# Shaping a nanobody against the Stc1 domain

The starting design was a 124-residue nanobody with no settled position on its target, the Stc1 domain. Every structure and outcome described here is a computed prediction, plausible but untested by experiment.

Target sequence: METKTCEICGKTLPLSAFSKSYKWRCKECVARQTKEKRNGTAATTHKPIDWEQRRYEIAKAAMVGQLASPVVEGIDPNPSMPDVCKWSVMFADALINELKKHDNG

Starting nanobody: QVQLVESGGGSVQAGGSLRLSCAASGSTDSIFLMAWFRQAPGKGREGVAVIDIYARYADAVKGRFTISQDNAKNTLYLQMNSLKPEDTAMYYCAAIDPKNSYLYDLRPEDFDYWGQGTQVTVSS

Backbone model:
């Protein structure tokens, strides 16, 4: 019976205890490592959402991307900076309102 | 079928102001983008201002002209301040059909609907 030694736990196990994707790690060790990663991620999802930070990040991204608009010959394609700032904040507020609908108060 | 009707043109002295209006009627759901163009005698039509979410202007009119629209009334406006003799032209309202929404570099010939124009004359 062919066997391999798991590089994580050090056990010598039949080939059936190893996955095709993780040839040198046994299935039990891979499952445990996956569970540990998910627990770390799950722990971070309990933090309260900082909606002001999200508002800033969305507005910044909108401002950097500048909404695509058709270019008309002879017209400067660049809007005024006050308009860009105003609409970037308005887009952030609108998007946040949509994201909150199912969580609403 | 969209009809555009400009109004508000006239004669003013240099430094004066005018406010142009463009009323859209008919199947206005077919309008994607609206703009103001102008044509001086012996010249081609040139873009003046366009608005969708953002207002954008030709360099020659920046700081003096303000484009705006009232979506509830399907009306486009052009507030023209500090007018100069070189602003003398026929002013046209134009709109584009959504089927042309795939075009990114629009020329006057790409606009589907045009008004009859309103004359603006600025004397020295």
């Amino acid at each position: 019976m062919e066997t391999k030694t798991c590089e994580i736990c050090g056990k010598t196990l039949p080939l059936s205890a190893f996955s095709k994707s993780y040839k040198w790690r046994c299935k039990e060790c891979v499952a445990r490592q996956t569970k540990e990663k998910r627990n770390g991620t799950a722990a971070t999802t309990h933090k309260p959402i900082d909606w002001e930070q999200r508002r800033y990040e969305i507005a910044k991204a909108a401002m950097v991307g500048q909404l695509a608009s058709p270019v008309v010959e002879g017209i400067d394609p660049n809007p005024s900076m006050p308009d860009v700032c105003k609409w970037s904040v308005m887009f952030a507020d609108a998007l946040i309102n949509e994201l909150k609908k199912h969580d609403n108060g | 079928q969209v009809q555009l009707v400009e109004s508000g043109g006239g004669s003013v002295q240099a430094g004066g102001s005018l406010r142009l209006s463009c009323a859209a009627s008919g199947s206005t759901d077919s309008i994607f983008l609206m703009a103001w163009f102008r044509q001086a005698p012996g010249k081609g039509r040139e873009g003046v201002a366009v608005i969708d979410i953002y207002a954008r202007y030709a360099d020659a009119v920046k700081g003096r002209f303000t484009i705006s629209q009232d979506n509830a009334k399907n009306t486009l406006y052009l507030q023209m301040n500090s007018l100069k003799p070189e602003d003398t032209a026929m002013y046209y309202c134009a709109a584009i059909d959504p089927k042309n929404s795939y075009l990114y570099d629009l020329r006057p010939e790409d606009f589907d609907y045009w008004g009859q124009g309103t004359q603006v004359t600025v004397s020295s």

Each mutant was built from and compared with the parent, the best design up to that point. Swaps always refer to the nanobody, and numbering runs sequentially along each chain rather than by an antibody scheme.

## 1. I53V+Y54N+R56Y

Three CDR2 residues with no assignable target partners changed together: an isoleucine was shortened, a tyrosine became an amide, and an arginine became aromatic. The mutant was a poorer predicted binder. It had no reliable placement either, so contacts could not explain the loss.

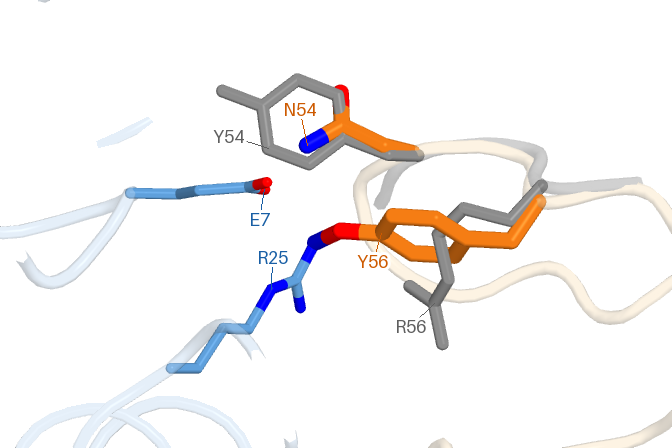
R56Y and Y54N near target E7 and R25, with the parent overlaid on the mutant's pose; old side chains are gray, new ones orange and target residues blue. Here and below, any dashes link polar atoms that lie close in one sampled model; the text follows the consensus of the predictions, so the two can differ.

## 2. D52G+Y57H+R107Y

These swaps removed an acid and shrank an aromatic ring in CDR2, and replaced a positive charge in CDR3 with tyrosine. The old residues had no defined contacts. This gave a poorer predicted binder, still without a settled pose, and the starting design remained the parent.

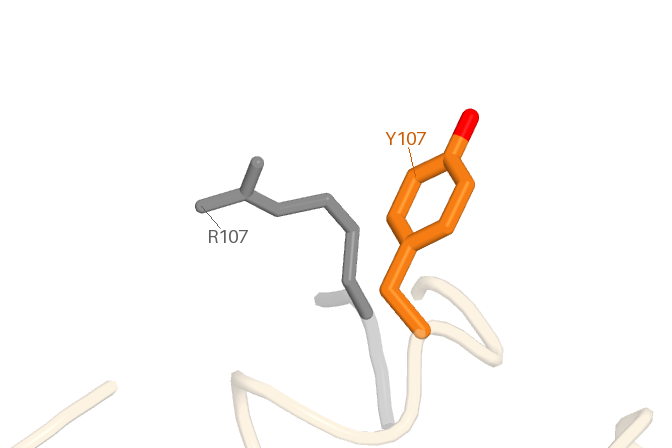
R107Y, with the parent overlaid on the mutant's pose and no target residue close enough to draw.

## 3. Y57G

Y57 in CDR2, whose partners were unknown, lost its entire side chain. The result was a poorer predicted binder. No dependable interface emerged, though glycine may have left this stretch of backbone too flexible.

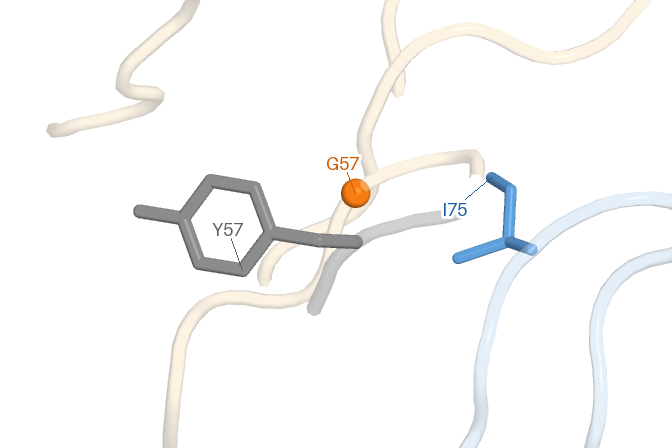
Y57G beside target I75.

## 4. A55I+R56L+F111I

Branched hydrophobic side chains replaced an alanine and an arginine in CDR2 and a phenylalanine in CDR3, none with established contacts. This mutant proved a poorer predicted binder. The added aliphatic surface found no definite place on the target.

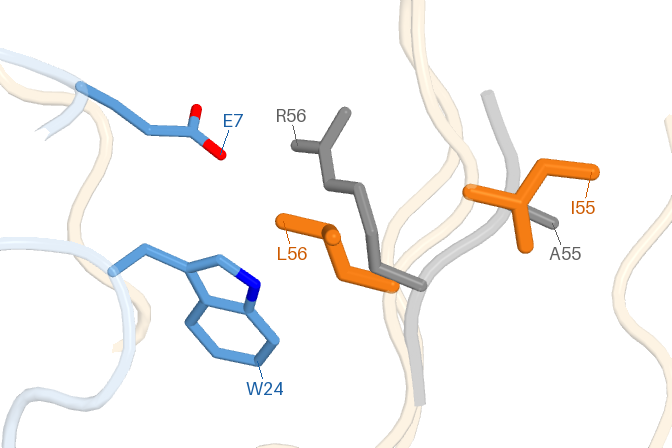
R56L and A55I near target E7 and W24, with the parent overlaid on the mutant's pose.

## 5. A58Y

A large phenolic side chain replaced the methyl of A58, a CDR2 residue with no known partner. The swap made a poorer predicted binder. Crowding was one possible cause, but the pose was too uncertain to tell.

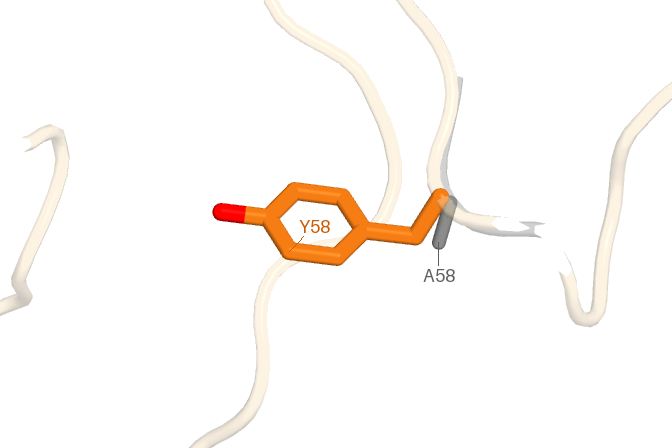
A58Y, with the parent overlaid on the mutant's pose and no target residue within drawing range.

## 6. P108V

Valine replaced P108 in CDR3, lifting proline's backbone restraint at a position without defined contacts. The mutant was about as good a predicted binder as the parent, and it too lacked a firm placement. The swap was not carried forward.

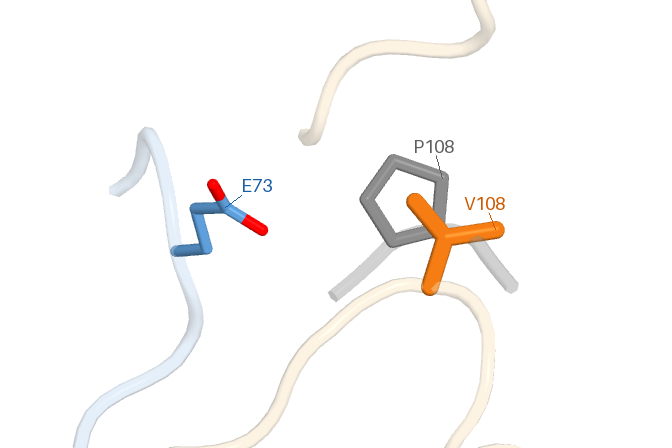
P108V beside target E73.

## 7. Y57F+Y104R+L106P

Y57 in CDR2 lost its hydroxyl, while CDR3 traded an aromatic ring for a charge and a leucine for proline. Their earlier contacts were unresolved. A poorer predicted binder resulted, with no trustworthy pose. Proline removes a backbone hydrogen-bond donor, which might have mattered, but its effect was not isolated.

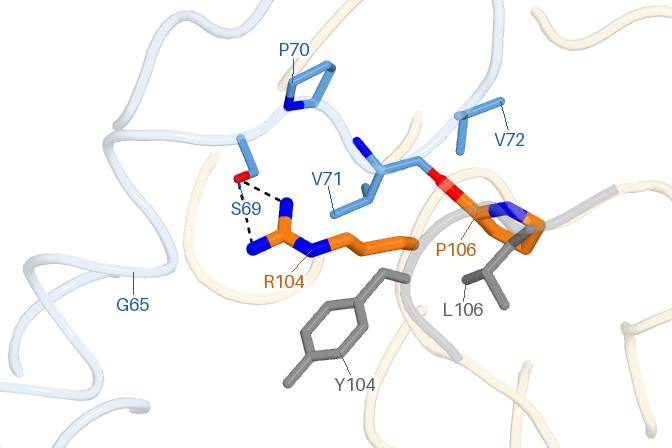
L106P and Y104R near target S69, P70, V71 and V72, with the parent overlaid on the mutant's pose.

## 8. D52S+Y57R+D59K

CDR2 lost two acids and gained two basic residues, all at positions without assigned partners. The mutant came out a poorer predicted binder. This marked shift toward positive charge did not settle the nanobody on the target.

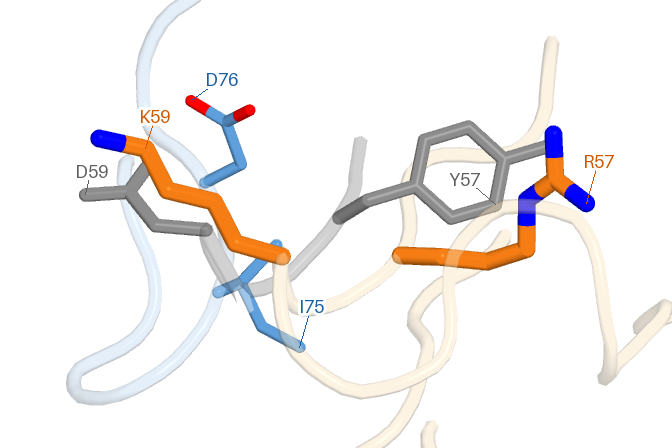
D59K and Y57R near target I75 and D76.

## 9. L33V

L33 in CDR1, with no established target contact, became a shorter, beta-branched valine. That alone produced a poorer predicted binder. The placement stayed uncertain and offered no explanation.

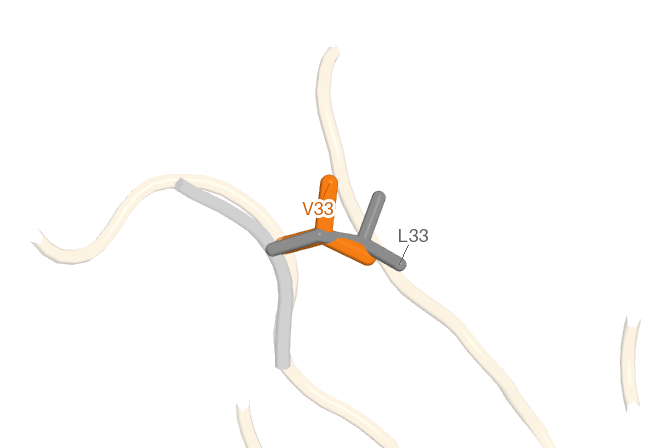
L33V, with the parent overlaid on the mutant's pose and no target residue near enough to show.

## 10. L33F+I53Q+Y54E

Here L33 grew into an aromatic residue, while I53 and Y54 in CDR2 became an amide and an acid. None had known partners. The combination was a poorer predicted binder, again with no secure pose. Losing hydrophobic surface from CDR2 may have contributed.

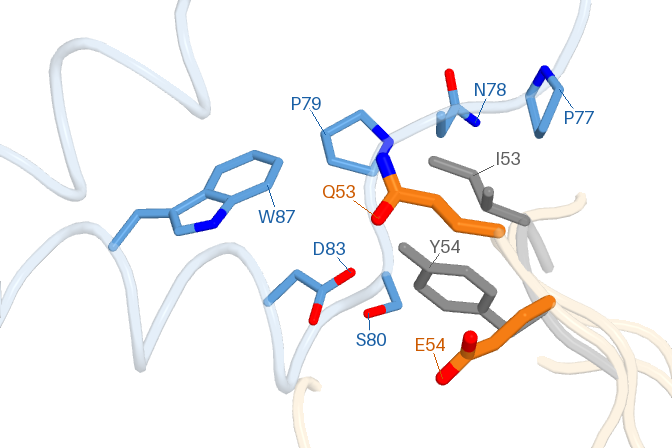
Y54E and I53Q near target P79, D83 and W87, with the parent overlaid on the mutant's pose.

## 11. V50Y+R56Y+Y57F

CDR2 gained aromatic rings at positions 50 and 56 and lost the hydroxyl at 57, all sites of undetermined contact. The mutant was a poorer predicted binder. The extra rings established no credible interface, and the parent stayed unchanged.

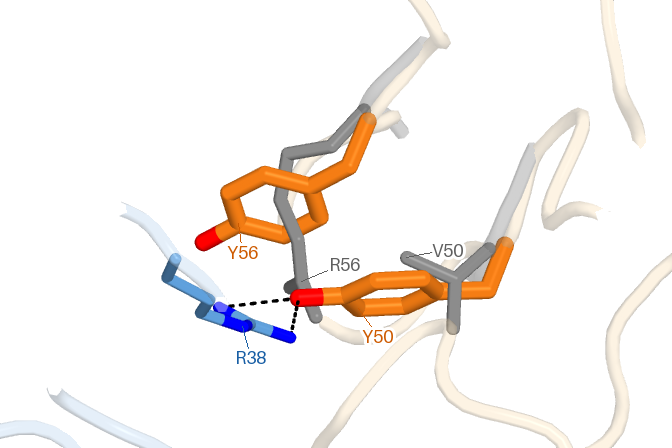
R56Y and V50Y with target R38, the parent overlaid on the mutant's pose.

## 12. D52S+D105N+F111W

Aspartates in CDR2 and CDR3 became neutral polar residues, and F111 in CDR3 grew to tryptophan. The old side chains had no identifiable partners. This yielded a poorer predicted binder, whose ill-defined pose left the cause open.

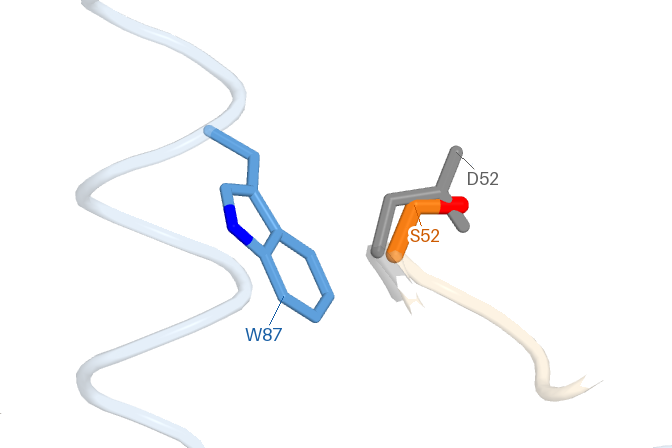
D52S near target W87, with the parent overlaid on the mutant's pose.

## 13. F32Y+Y54N+D105Y

F32 in CDR1 gained a hydroxyl, Y54 in CDR2 became a small amide, and D105 in CDR3 became aromatic. None had defined contacts. The mutant was a better predicted binder and became the parent.

The nanobody now sat in a definite position along the target loop running from S69 to P79. Its N54 hydrogen-bonded to target Q66 and rested against P79, while its Y105 lay against target V71 and E73. Nanobody Y32 made no consistent contact.

A compact amide plausibly suited the space by target Q66, and replacing an aspartate may have relieved repulsion from target E73. No single swap could take the credit, however, and Y54N had also been part of the poorer mutant 1.

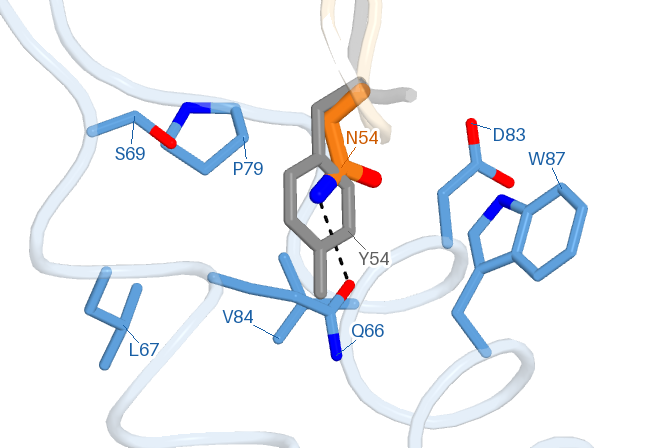
Y54N among target Q66, L67, S69, P79 and W87.

## 14. R56Y

Tyrosine replaced R56 in CDR2, which had hydrogen-bonded to the target backbone at Q66 and P77 and leaned against P77. The mutant was a far poorer predicted binder, so arginine stayed.

The defined pose disappeared with this one swap. Arginine's long, flexible side chain can donate hydrogen bonds to separate backbone carbonyls, and a rigid ring with one hydroxyl probably could not bridge them.

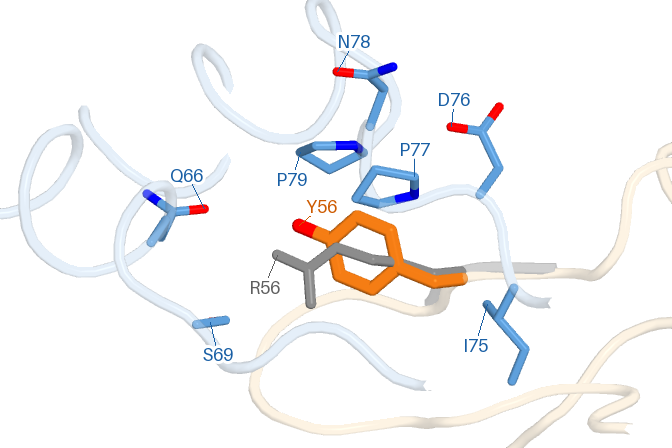
R56Y near target Q66, D76, P77 and P79, with the mutant overlaid on the parent's pose.

## 15. D52N+L103S+R107K

D52 in CDR2, which had hydrogen-bonded to target S69, became its neutral amide. In CDR3, serine replaced L103, which had only grazed target P70, and lysine replaced R107, which had lain against target E73. Together they made a better predicted binder, and all three were carried forward.

Nanobody N52 now just brushed target S69 and P70, S103 remained at the fringe of target P70, and K107 kept the contact with target E73. These contacts did not explain the gain, since a hydrogen bond was actually lost. Removing a charge from the interface or shedding an underused hydrophobic side chain might have helped.

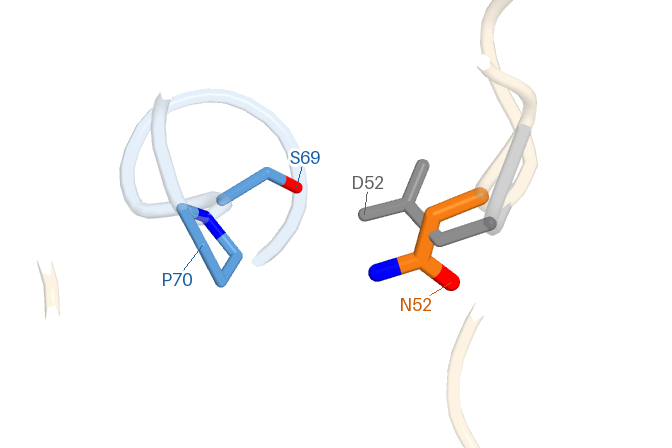
D52N beside target S69 and P70.

## 16. N54Y+Y104Q+P108L

N54 in CDR2, the partner of target Q66 and P79, reverted to tyrosine. In CDR3, glutamine replaced Y104, whose backbone had hydrogen-bonded to that of target V71, and leucine replaced P108, which had scarcely reached target E73. A far poorer predicted binder resulted, and the parent was retained.

The mutant had no dependable pose. Tyrosine may have been too bulky to reproduce the amide's bond to target Q66, or the CDR3 swaps may have disturbed the backbone pairing. These possibilities could not be separated.

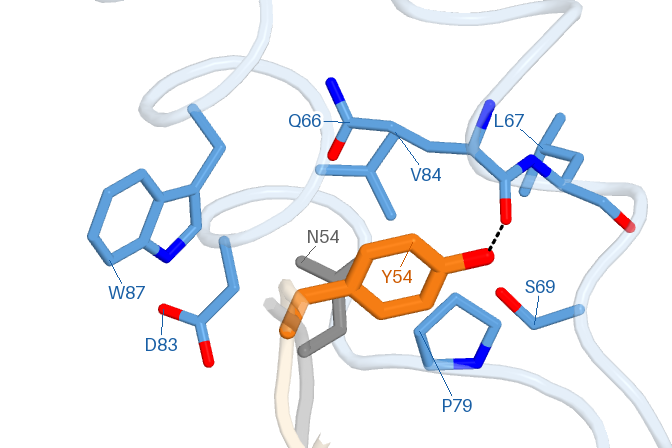
N54Y among target Q66, L67, S69, P79 and W87.

## 17. V50M

V50 in CDR2, nestled against target V72 and I75, became a longer and more flexible methionine. The mutant was a better predicted binder and took over as parent.

M50 kept those contacts and also reached target V71. Elsewhere, nanobody N52 gained a hydrogen bond to target S69, and nanobody Y102 and L106 gained contacts with target P70 and V71, respectively. Because the swap came alone, the improvement belonged to it. An unbranched side chain probably filled this hydrophobic patch more fully and let its neighbors settle closer. Bulk alone may not have been enough, as tyrosine here had been part of the poorer mutant 11, albeit in another background.

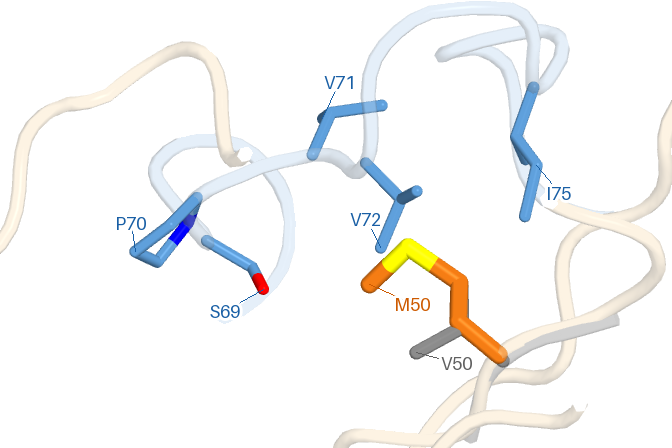
V50M with target S69, P70, V71, V72 and I75.

## 18. R56L+Y57V+L106F

In CDR2, leucine replaced R56, which had bridged the target backbone at Q66 and P77, and valine replaced Y57, whose main chain had paired with that of target D76. In CDR3, phenylalanine replaced L106, which had fitted against target P70, V71 and V72 and formed backbone hydrogen bonds with V71 and E73. This was a far poorer predicted binder, and none of the swaps was kept.

The nanobody could no longer be placed reliably. Leucine's side chain cannot donate hydrogen bonds, so losing arginine was a likely contributor, as in mutant 14. The other swaps may also have strained the backbone pairings.

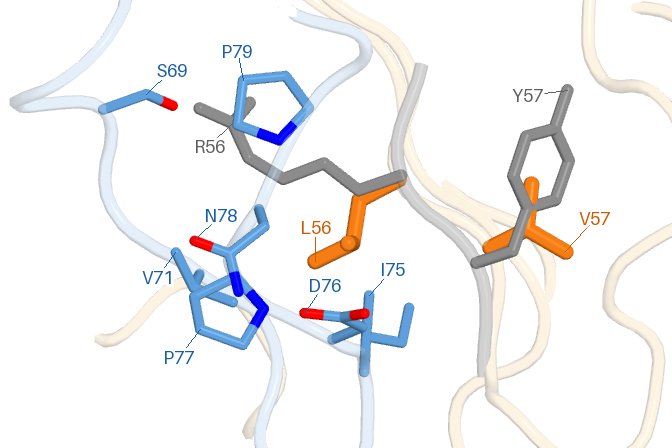
R56L and Y57V near target I75, D76, P77 and P79, with the mutant overlaid on the parent's pose.

## 19. A35Y+Y102W+K107R

A35 in CDR1, in glancing contact with target V72, grew to tyrosine. In CDR3, Y102 against target P70 became tryptophan, and K107 against target E73 reverted to arginine. The mutant turned out a far poorer predicted binder, leaving the parent in place.

No well-defined interface survived. Arginine at 107 had been compatible with the pose in mutant 13, so crowding by one or both larger rings seemed the likelier cause, although neither was tested alone.

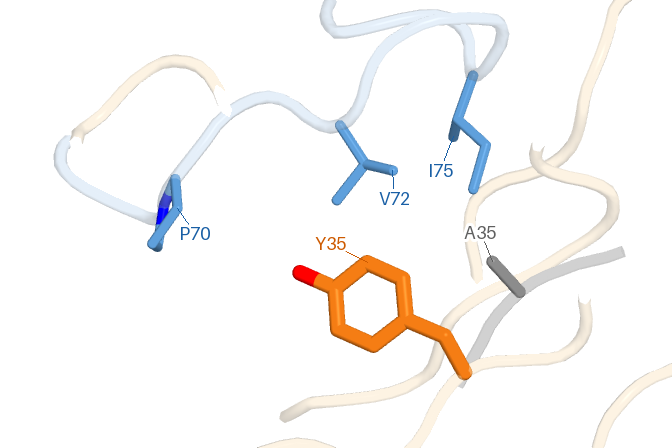
A35Y near target P70, V72 and I75.

## The final design and what the target wants

The best design was mutant 17, carrying F32Y+V50M+D52N+Y54N+L103S+D105Y+R107K. It was a far better predicted binder than the start, with a confidently modelled interface.

Final nanobody: QVQLVESGGGSVQAGGSLRLSCAASGSTDSIYLMAWFRQAPGKGREGVAMININARYADAVKGRFTISQDNAKNTLYLQMNSLKPEDTAMYYCAAIDPKNSYSYYLKPEDFDYWGQGTQVTVSS

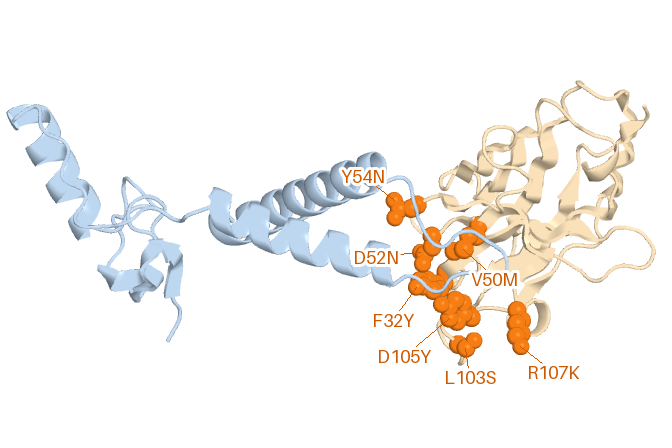
The whole final complex, with the target pale blue, the nanobody pale orange and side chains that differ from the start as orange spheres.

The predictions favored a binder that gripped the target's S69 to P79 loop through both side chains and backbone. The loop's hydrophobic stretch called for nonpolar partners. Nanobody M50 spanned target V71, V72 and I75, with L106, F111 and framework F37 also gathered around target V72. Nanobody tyrosines 32, 102 and 104 met target P70, while nanobody I53 reached Q66, W87 and F91 in the target's helices.

Polar contacts appeared to set the register. Nanobody Y57 paired its backbone with target D76, Y104 with target V71, and L106 with target V71 and E73. The favored design had small amides at 52 and 54 for target S69 and Q66, and arginine at 56 for the target backbone. Its K107 lay against target E73, and its framework K62 formed a salt bridge with target D76, although nanobody D59 left a like charge near that same acid.

The clearest single-swap evidence favored methionine at 50 and keeping arginine at 56. More tentatively, since these swaps came in groups, the predictions argued against large rings at 35 and 54, bulkier residues at 102 and 106, and giving up the aromatic side chain at 104.